# Fitting an antibody Fv to an acidic, tyrosine-rich recombinase surface

This site on a recombinase from Gammaproteobacteria posed a mixed chemical problem. Glutamates lay among aromatic rings and a few basic side chains, so a binder had to cover the rings while compensating for the water it stripped from nearby charges.

Target sequence: MDYEEYELLVEQQRVKNNQLLEQFESHLKGEKLSEKTVSKHLNNLDFYVNHYLLYEEIIEPQNGGVEEIGYFFEGWFPRKAMWSSPESVKATITVLKKFYKYLLSQGLVSLSQYSELLEVIKENKYEWTSYYQPMESGW

Starting Fv: VH: QVELVQSGAEVKKPGESLKISCKGSGYLLLFRNLGWVRQAPGKGLEWMGIINLEDSNARYSPSFQGQVTISADKSISTAYLQWSSLKASDTAMYYCATLRERRLTLYYWGQGTLVTVSS VL: DIALTQPASVSGSPGQSITISCTGTSSNSRRIRYVSWYQQHPGKAPKLMIYDDNKRQSGVSNRFSGSKSGNTASLTISGLQAEDEADYYCSSADARDGTNVFGGGTKLTVL

The structures and the effects of all mutations were computed rather than measured. HC and LC mark the antibody's heavy and light chains, each numbered sequentially, and residues without a chain label belong to the target.

## HC Leu104 to valine, LC Arg33 to serine

Our calculations indicated that valine in place of HC Leu104, with serine in place of LC Arg33, disfavored complex formation. The arginine, in CDR-L1, had formed a salt bridge with Glu74 and a hydrogen bond to Asn124, while the leucine had no stable contact. Losing the arginine was the likelier cause, but this candidate could not be reliably positioned on the target. The starting design remained the baseline.

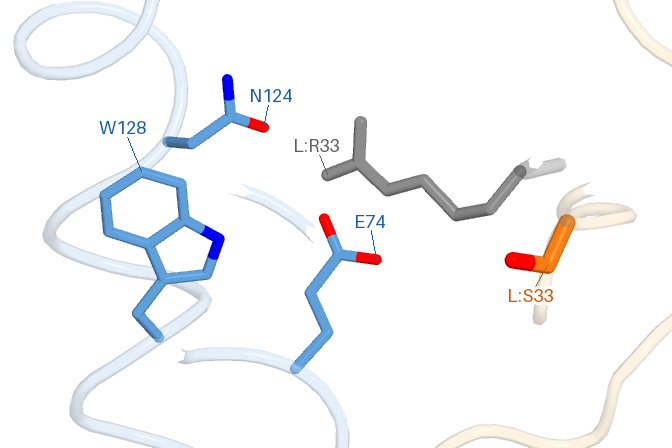
Serine (orange) in place of LC Arg33 (gray), with target Glu74, Asn124 and Trp128 in blue. Dashes in these pictures mark polar contacts in a single prediction; the text follows the consensus of the predictions, so the two can differ.

## HC Asn52 to proline, LC Arg31 to serine

With proline in place of HC Asn52 and serine in place of LC Arg31, the Fv was expected to bind about as tightly as the baseline. The asparagine had only grazed Tyr55, and neither the arginine nor the replacements held a lasting contact. Neither mutation was kept.

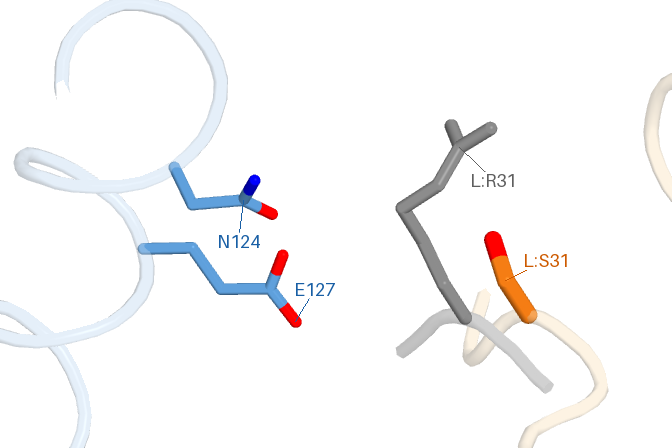
Serine in place of LC Arg31, with Asn124 and Glu127.

## HC Leu29 to isoleucine, HC Leu104 to glycine

Given isoleucine in place of HC Leu29 and glycine in place of HC Leu104, the Fv was predicted to bind much as before. The isoleucine gave CDR-H1 new packing against Tyr3 and Tyr6, while HC position 104 stayed unengaged. LC Tyr34 lost its packing on Tyr71, perhaps offsetting the gain, and the baseline stood.

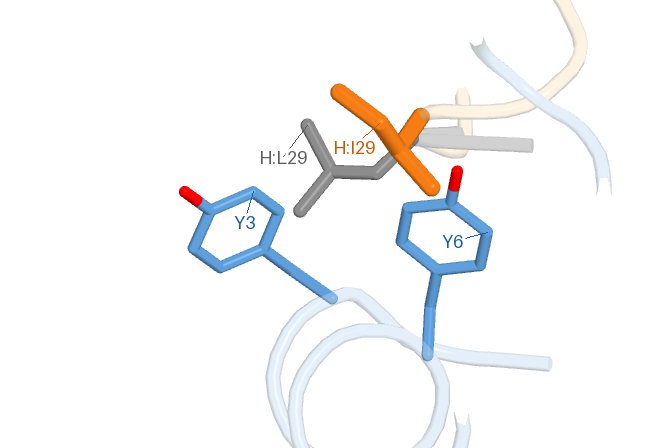
Isoleucine in place of HC Leu29, with Tyr3 and Tyr6.

## HC Arg102 to lysine, LC Tyr34 to phenylalanine

Lysine in place of HC Arg102, with phenylalanine in place of LC Tyr34, seemed to enhance predicted affinity greatly. In CDR-H3, the arginine had lain against Tyr52 and Ile59 and paired with Glu68. The lysine paired with Glu57 instead, packed against Tyr52, Tyr55 and Glu57, and made backbone hydrogen bonds to Glu56 and Tyr71. Its smaller charged tip may have fitted better here.

The phenylalanine gave up a hydrogen bond to the Glu67 backbone but rested against Glu67 and Tyr71. Neither mutation could be credited alone, and both entered the new baseline.

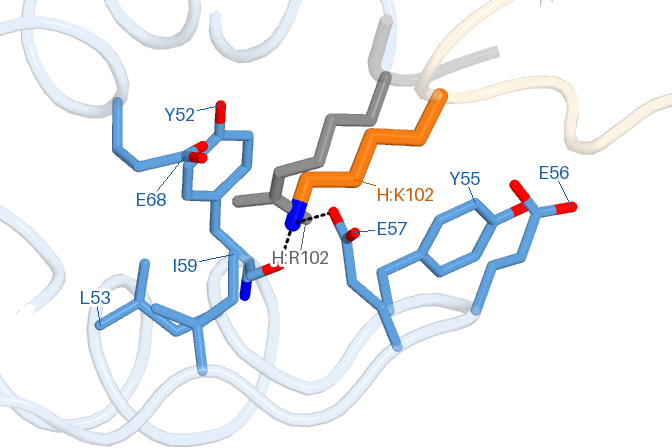
Lysine in place of HC Arg102, with Tyr52, Tyr55, Glu56, Glu57, Ile59 and Glu68.

## LC Arg96 to leucine, LC Gly98 to aspartate

For leucine in place of LC Arg96 and aspartate in place of LC Gly98, the computed change in binding was a decrease. In CDR-L3, leucine kept the packing on Tyr131 and reached Pro78, but lost the salt bridge to Glu127. The aspartate paired with Arg79, apparently too little compensation as the Fv shifted. Both were dropped.

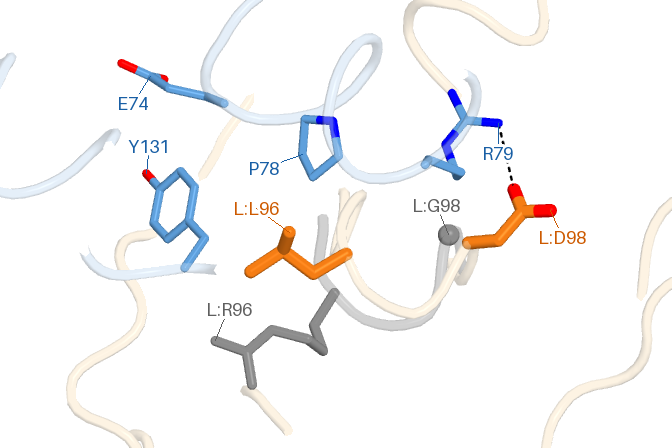
Leucine in place of LC Arg96 and aspartate in place of LC Gly98, with Glu74, Pro78, Arg79 and Tyr131, the old binder overlaid on the new pose.

## HC Glu101 to histidine, LC Arg96 to tyrosine

Calculations indicated that histidine in place of HC Glu101, with tyrosine in place of LC Arg96, made the complex less favorable. Histidine packed against Tyr55, Arg79, Lys80 and Trp139 but lacked the glutamate's salt bridge to Lys80. Tyrosine met Gln133 instead of Glu127 and Tyr131. Ring packing seemed a poor substitute for these charge pairs, and the baseline stayed.

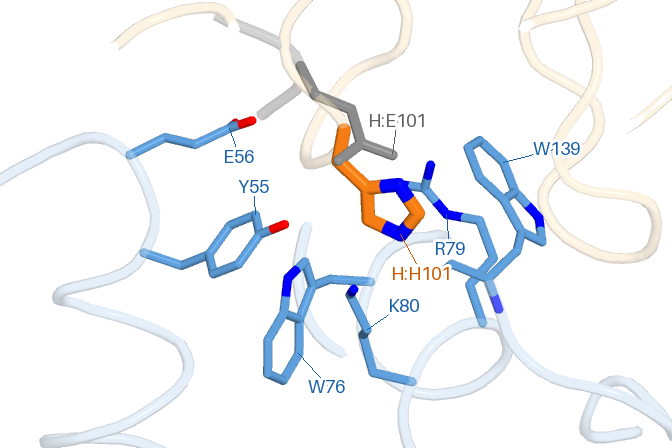
Histidine in place of HC Glu101, with Tyr55, Glu56, Arg79, Lys80 and Trp139.

## HC Lys102 to histidine, LC Asp53 to histidine

The candidate with histidine in place of both HC Lys102 and LC Asp53 was expected to bind more weakly than the baseline. In a shifted pose, HC His102 sat against Tyr52, Tyr71 and Trp76 without a salt bridge to Glu57. That loss may have outweighed any relief from removing the LC aspartate's charge near Glu67. Neither mutation was retained.

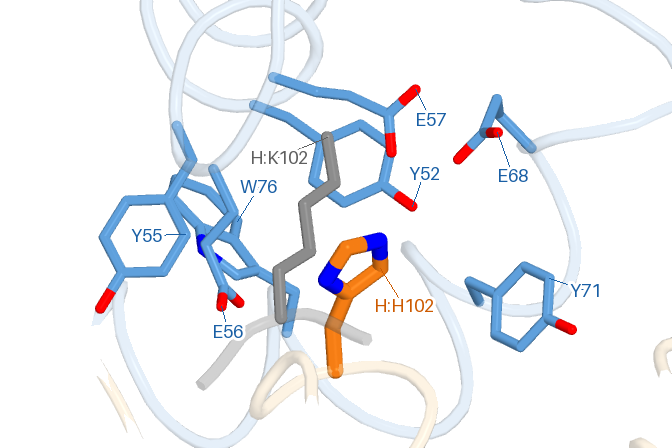
Histidine in place of HC Lys102, with Tyr52, Glu56, Glu57, Tyr71 and Trp76.

## HC Asn33 to tyrosine, HC Arg100 to aspartate

With tyrosine in place of HC Asn33 and aspartate in place of HC Arg100, the Fv was predicted to bind less tightly. Both original residues had hydrogen-bonded to Glu56, the arginine to its backbone. Tyrosine offered only packing, and aspartate brought a probably repulsive charge near Glu57. The pair was set aside.

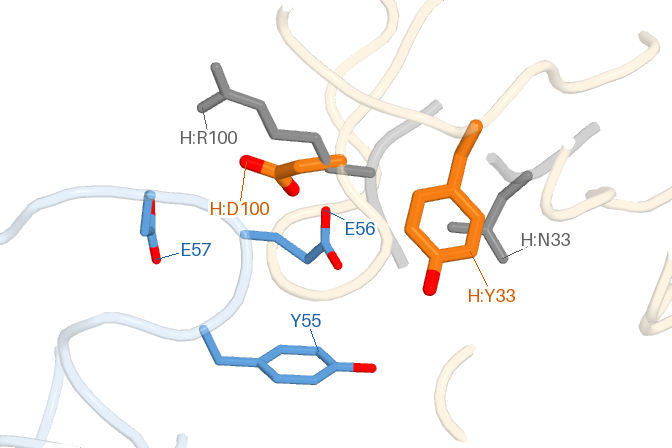
Aspartate in place of HC Arg100 and tyrosine in place of HC Asn33, with Tyr55, Glu56 and Glu57.

## LC Arg30 to threonine, LC Asp97 to glutamate

Threonine in place of LC Arg30, with glutamate in place of LC Asp97, seemed to leave modelled affinity intact. LC position 30 had no persistent partner in either form, and both acids merely brushed Arg79. HC Leu30 left the target's N-terminus at no evident cost. The baseline was unchanged.

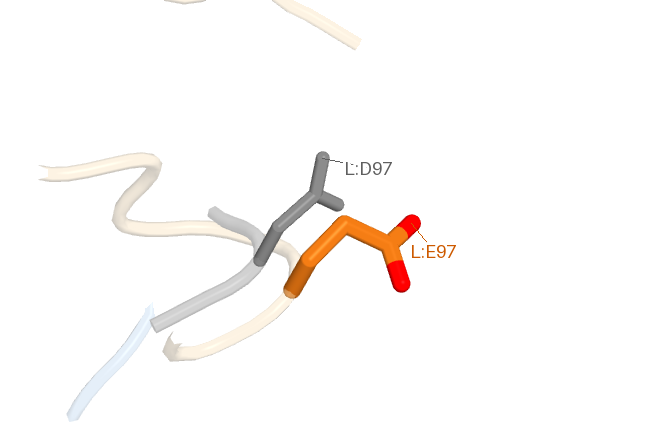
Glutamate in place of LC Asp97, with no target residue near enough to draw.

## HC Leu30 to tryptophan, HC Lys102 to valine

The predicted effect of tryptophan in place of HC Leu30 and valine in place of HC Lys102 was a large decrease in binding. Tryptophan lost the leucine's packing on Met1, Asp2 and Tyr3. Valine touched Tyr52, Tyr71 and Trp76 but could not pair with Glu57, and the pose moved. As with histidine, aromatic contacts apparently did not replace the lysine's charge, although the tryptophan may have contributed. Both were discarded.

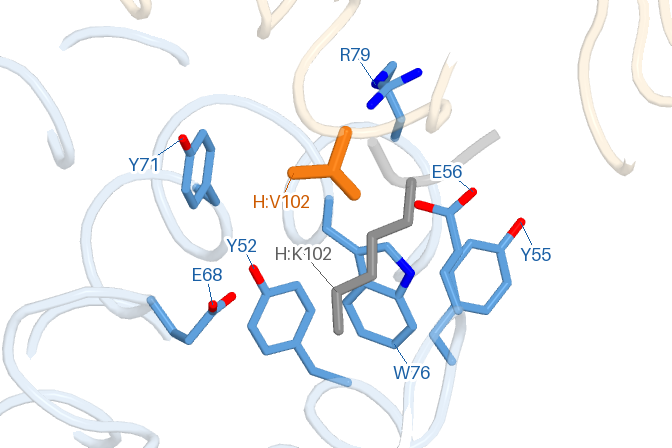
Valine in place of HC Lys102, with Tyr52, Glu56, Tyr71 and Trp76.

## HC Arg32 to methionine, LC Arg33 to methionine

By our calculations, methionine in place of both HC Arg32 and LC Arg33 disfavored binding. The HC arginine had scarcely reached Tyr3. The LC methionine preserved packing on Gly70 and Tyr71 but lost salt bridges to Glu67 and Glu74, suggesting that charge mattered beyond side-chain length. The baseline held.

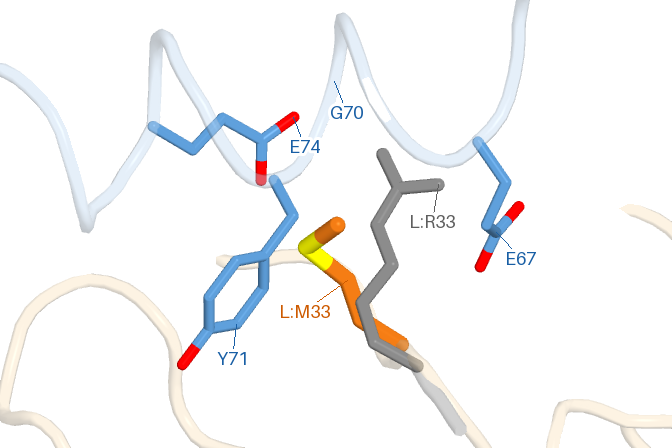
Methionine in place of LC Arg33, with Glu67, Gly70, Tyr71 and Glu74.

## HC Asn33 to histidine, LC Asn28 to lysine

One would have expected histidine in place of HC Asn33, with lysine in place of LC Asn28, to give about the baseline's affinity. Unlike the earlier tyrosine, histidine preserved the hydrogen bond to Glu56. The LC asparagine had only skimmed Glu127, and lysine found no stable partner. Neither was carried forward.

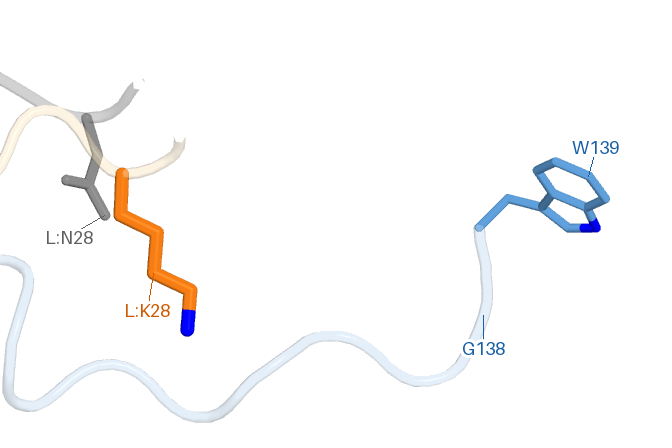
Lysine in place of LC Asn28, with Gly138 and Trp139.

## HC Arg100 to tyrosine, LC Ser27 to glutamine

With tyrosine in place of HC Arg100 and glutamine in place of LC Ser27, predicted binding became weaker. Tyrosine still lay against Glu56 but lost the hydrogen bond to its backbone and brought no positive charge to this acidic loop. That seemed the likely cause, since LC position 27 was unengaged either way. Both were dropped.

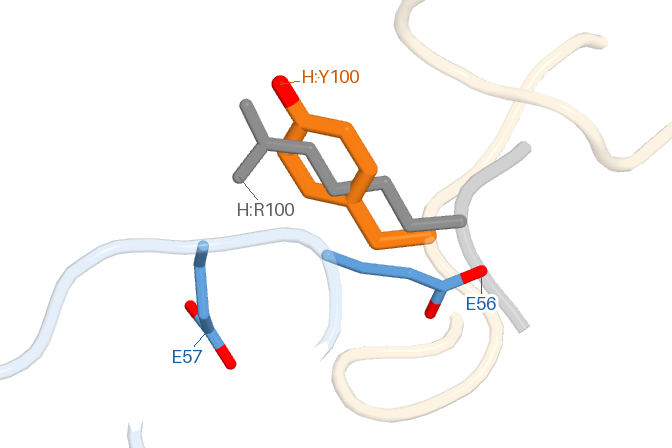
Tyrosine in place of HC Arg100, with Glu56 and Glu57.

## LC Ile32 to glutamate, LC Arg96 to tyrosine

Glutamate in place of LC Ile32, with tyrosine in place of LC Arg96, appeared to diminish computed affinity sharply. Tyrosine exchanged the Glu127 salt bridge and Tyr131 packing for contact with Met135. The isoleucine had lightly touched Glu67, so an acid there may have been repelled, though it made no stable contact. The contacts did not fully explain the size of the drop, and the baseline remained.

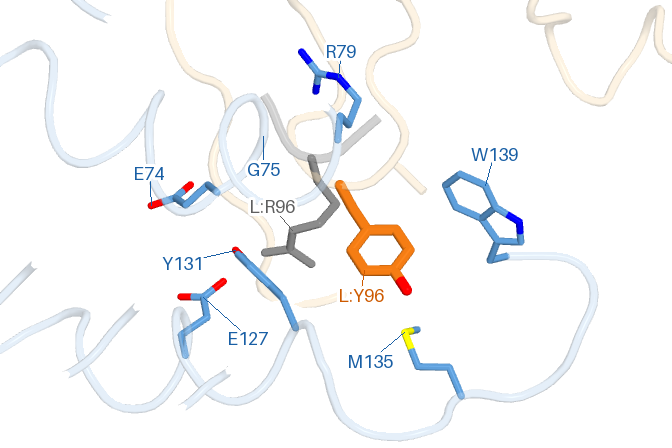
Tyrosine in place of LC Arg96, with Glu74, Glu127, Tyr131 and Met135.

## HC Glu101 to aspartate, LC Ala95 to leucine

For aspartate in place of HC Glu101 and leucine in place of LC Ala95, the predicted change in binding was an increase. In a shifted pose, the shorter acid lost a hydrogen bond to Tyr55 but paired with Arg79 as well as Lys80, and its charge no longer crowded Glu56. Leucine kept the alanine's packing on Tyr71 and Glu74 and its backbone hydrogen bond to Arg79, perhaps filling the space better. Their contributions could not be separated, and both were kept.

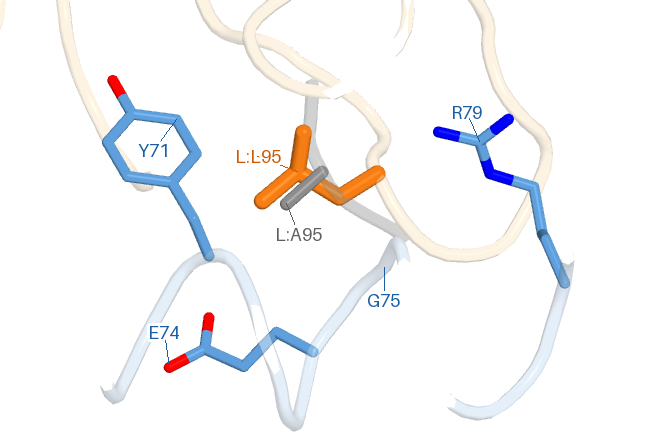
Leucine in place of LC Ala95, with Tyr71, Glu74, Gly75 and Arg79.

## What the predictions favored

The best design carried HC Asp101, HC Lys102, LC Phe34 and LC Leu95. Its interface was confidently modelled, and it was predicted to bind far better than the starting Fv.

Final Fv: VH: QVELVQSGAEVKKPGESLKISCKGSGYLLLFRNLGWVRQAPGKGLEWMGIINLEDSNARYSPSFQGQVTISADKSISTAYLQWSSLKASDTAMYYCATLRDKRLTLYYWGQGTLVTVSS VL: DIALTQPASVSGSPGQSITISCTGTSSNSRRIRFVSWYQQHPGKAPKLMIYDDNKRQSGVSNRFSGSKSGNTASLTISGLQAEDEADYYCSSADLRDGTNVFGGGTKLTVL

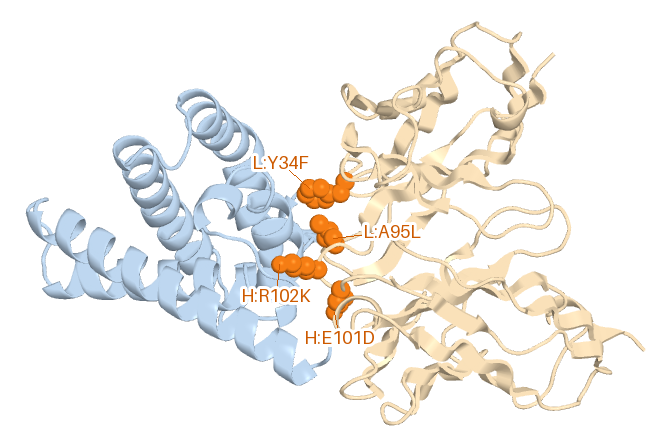
The final complex, with the target pale blue, the Fv pale orange and the mutated side chains as orange spheres.

The predictions favored a CDR-H3 that matched local charges: HC Arg100, Lys102 and Arg103 toward Glu56, Glu57 and Glu68, and a short acid at HC position 101 toward Arg79 and Lys80. Beside it, HC position 33 suited a hydrogen-bond partner for Glu56, either asparagine or histidine.

On the light chain, they favored LC Arg33 beside Glu74, LC Arg96 near Glu127 and Tyr131, and nonpolar side chains at LC positions 34 and 95 against Tyr71. Because mutations came in pairs, these individual preferences remained inferences.

The main thing to avoid was trading an engaged charge for a neutral side chain, even one that packed well. Every candidate that did so was predicted to bind more weakly, as were those with a new acid at HC position 100 or LC position 32. Changes confined to the loosely engaged rim made little predicted difference.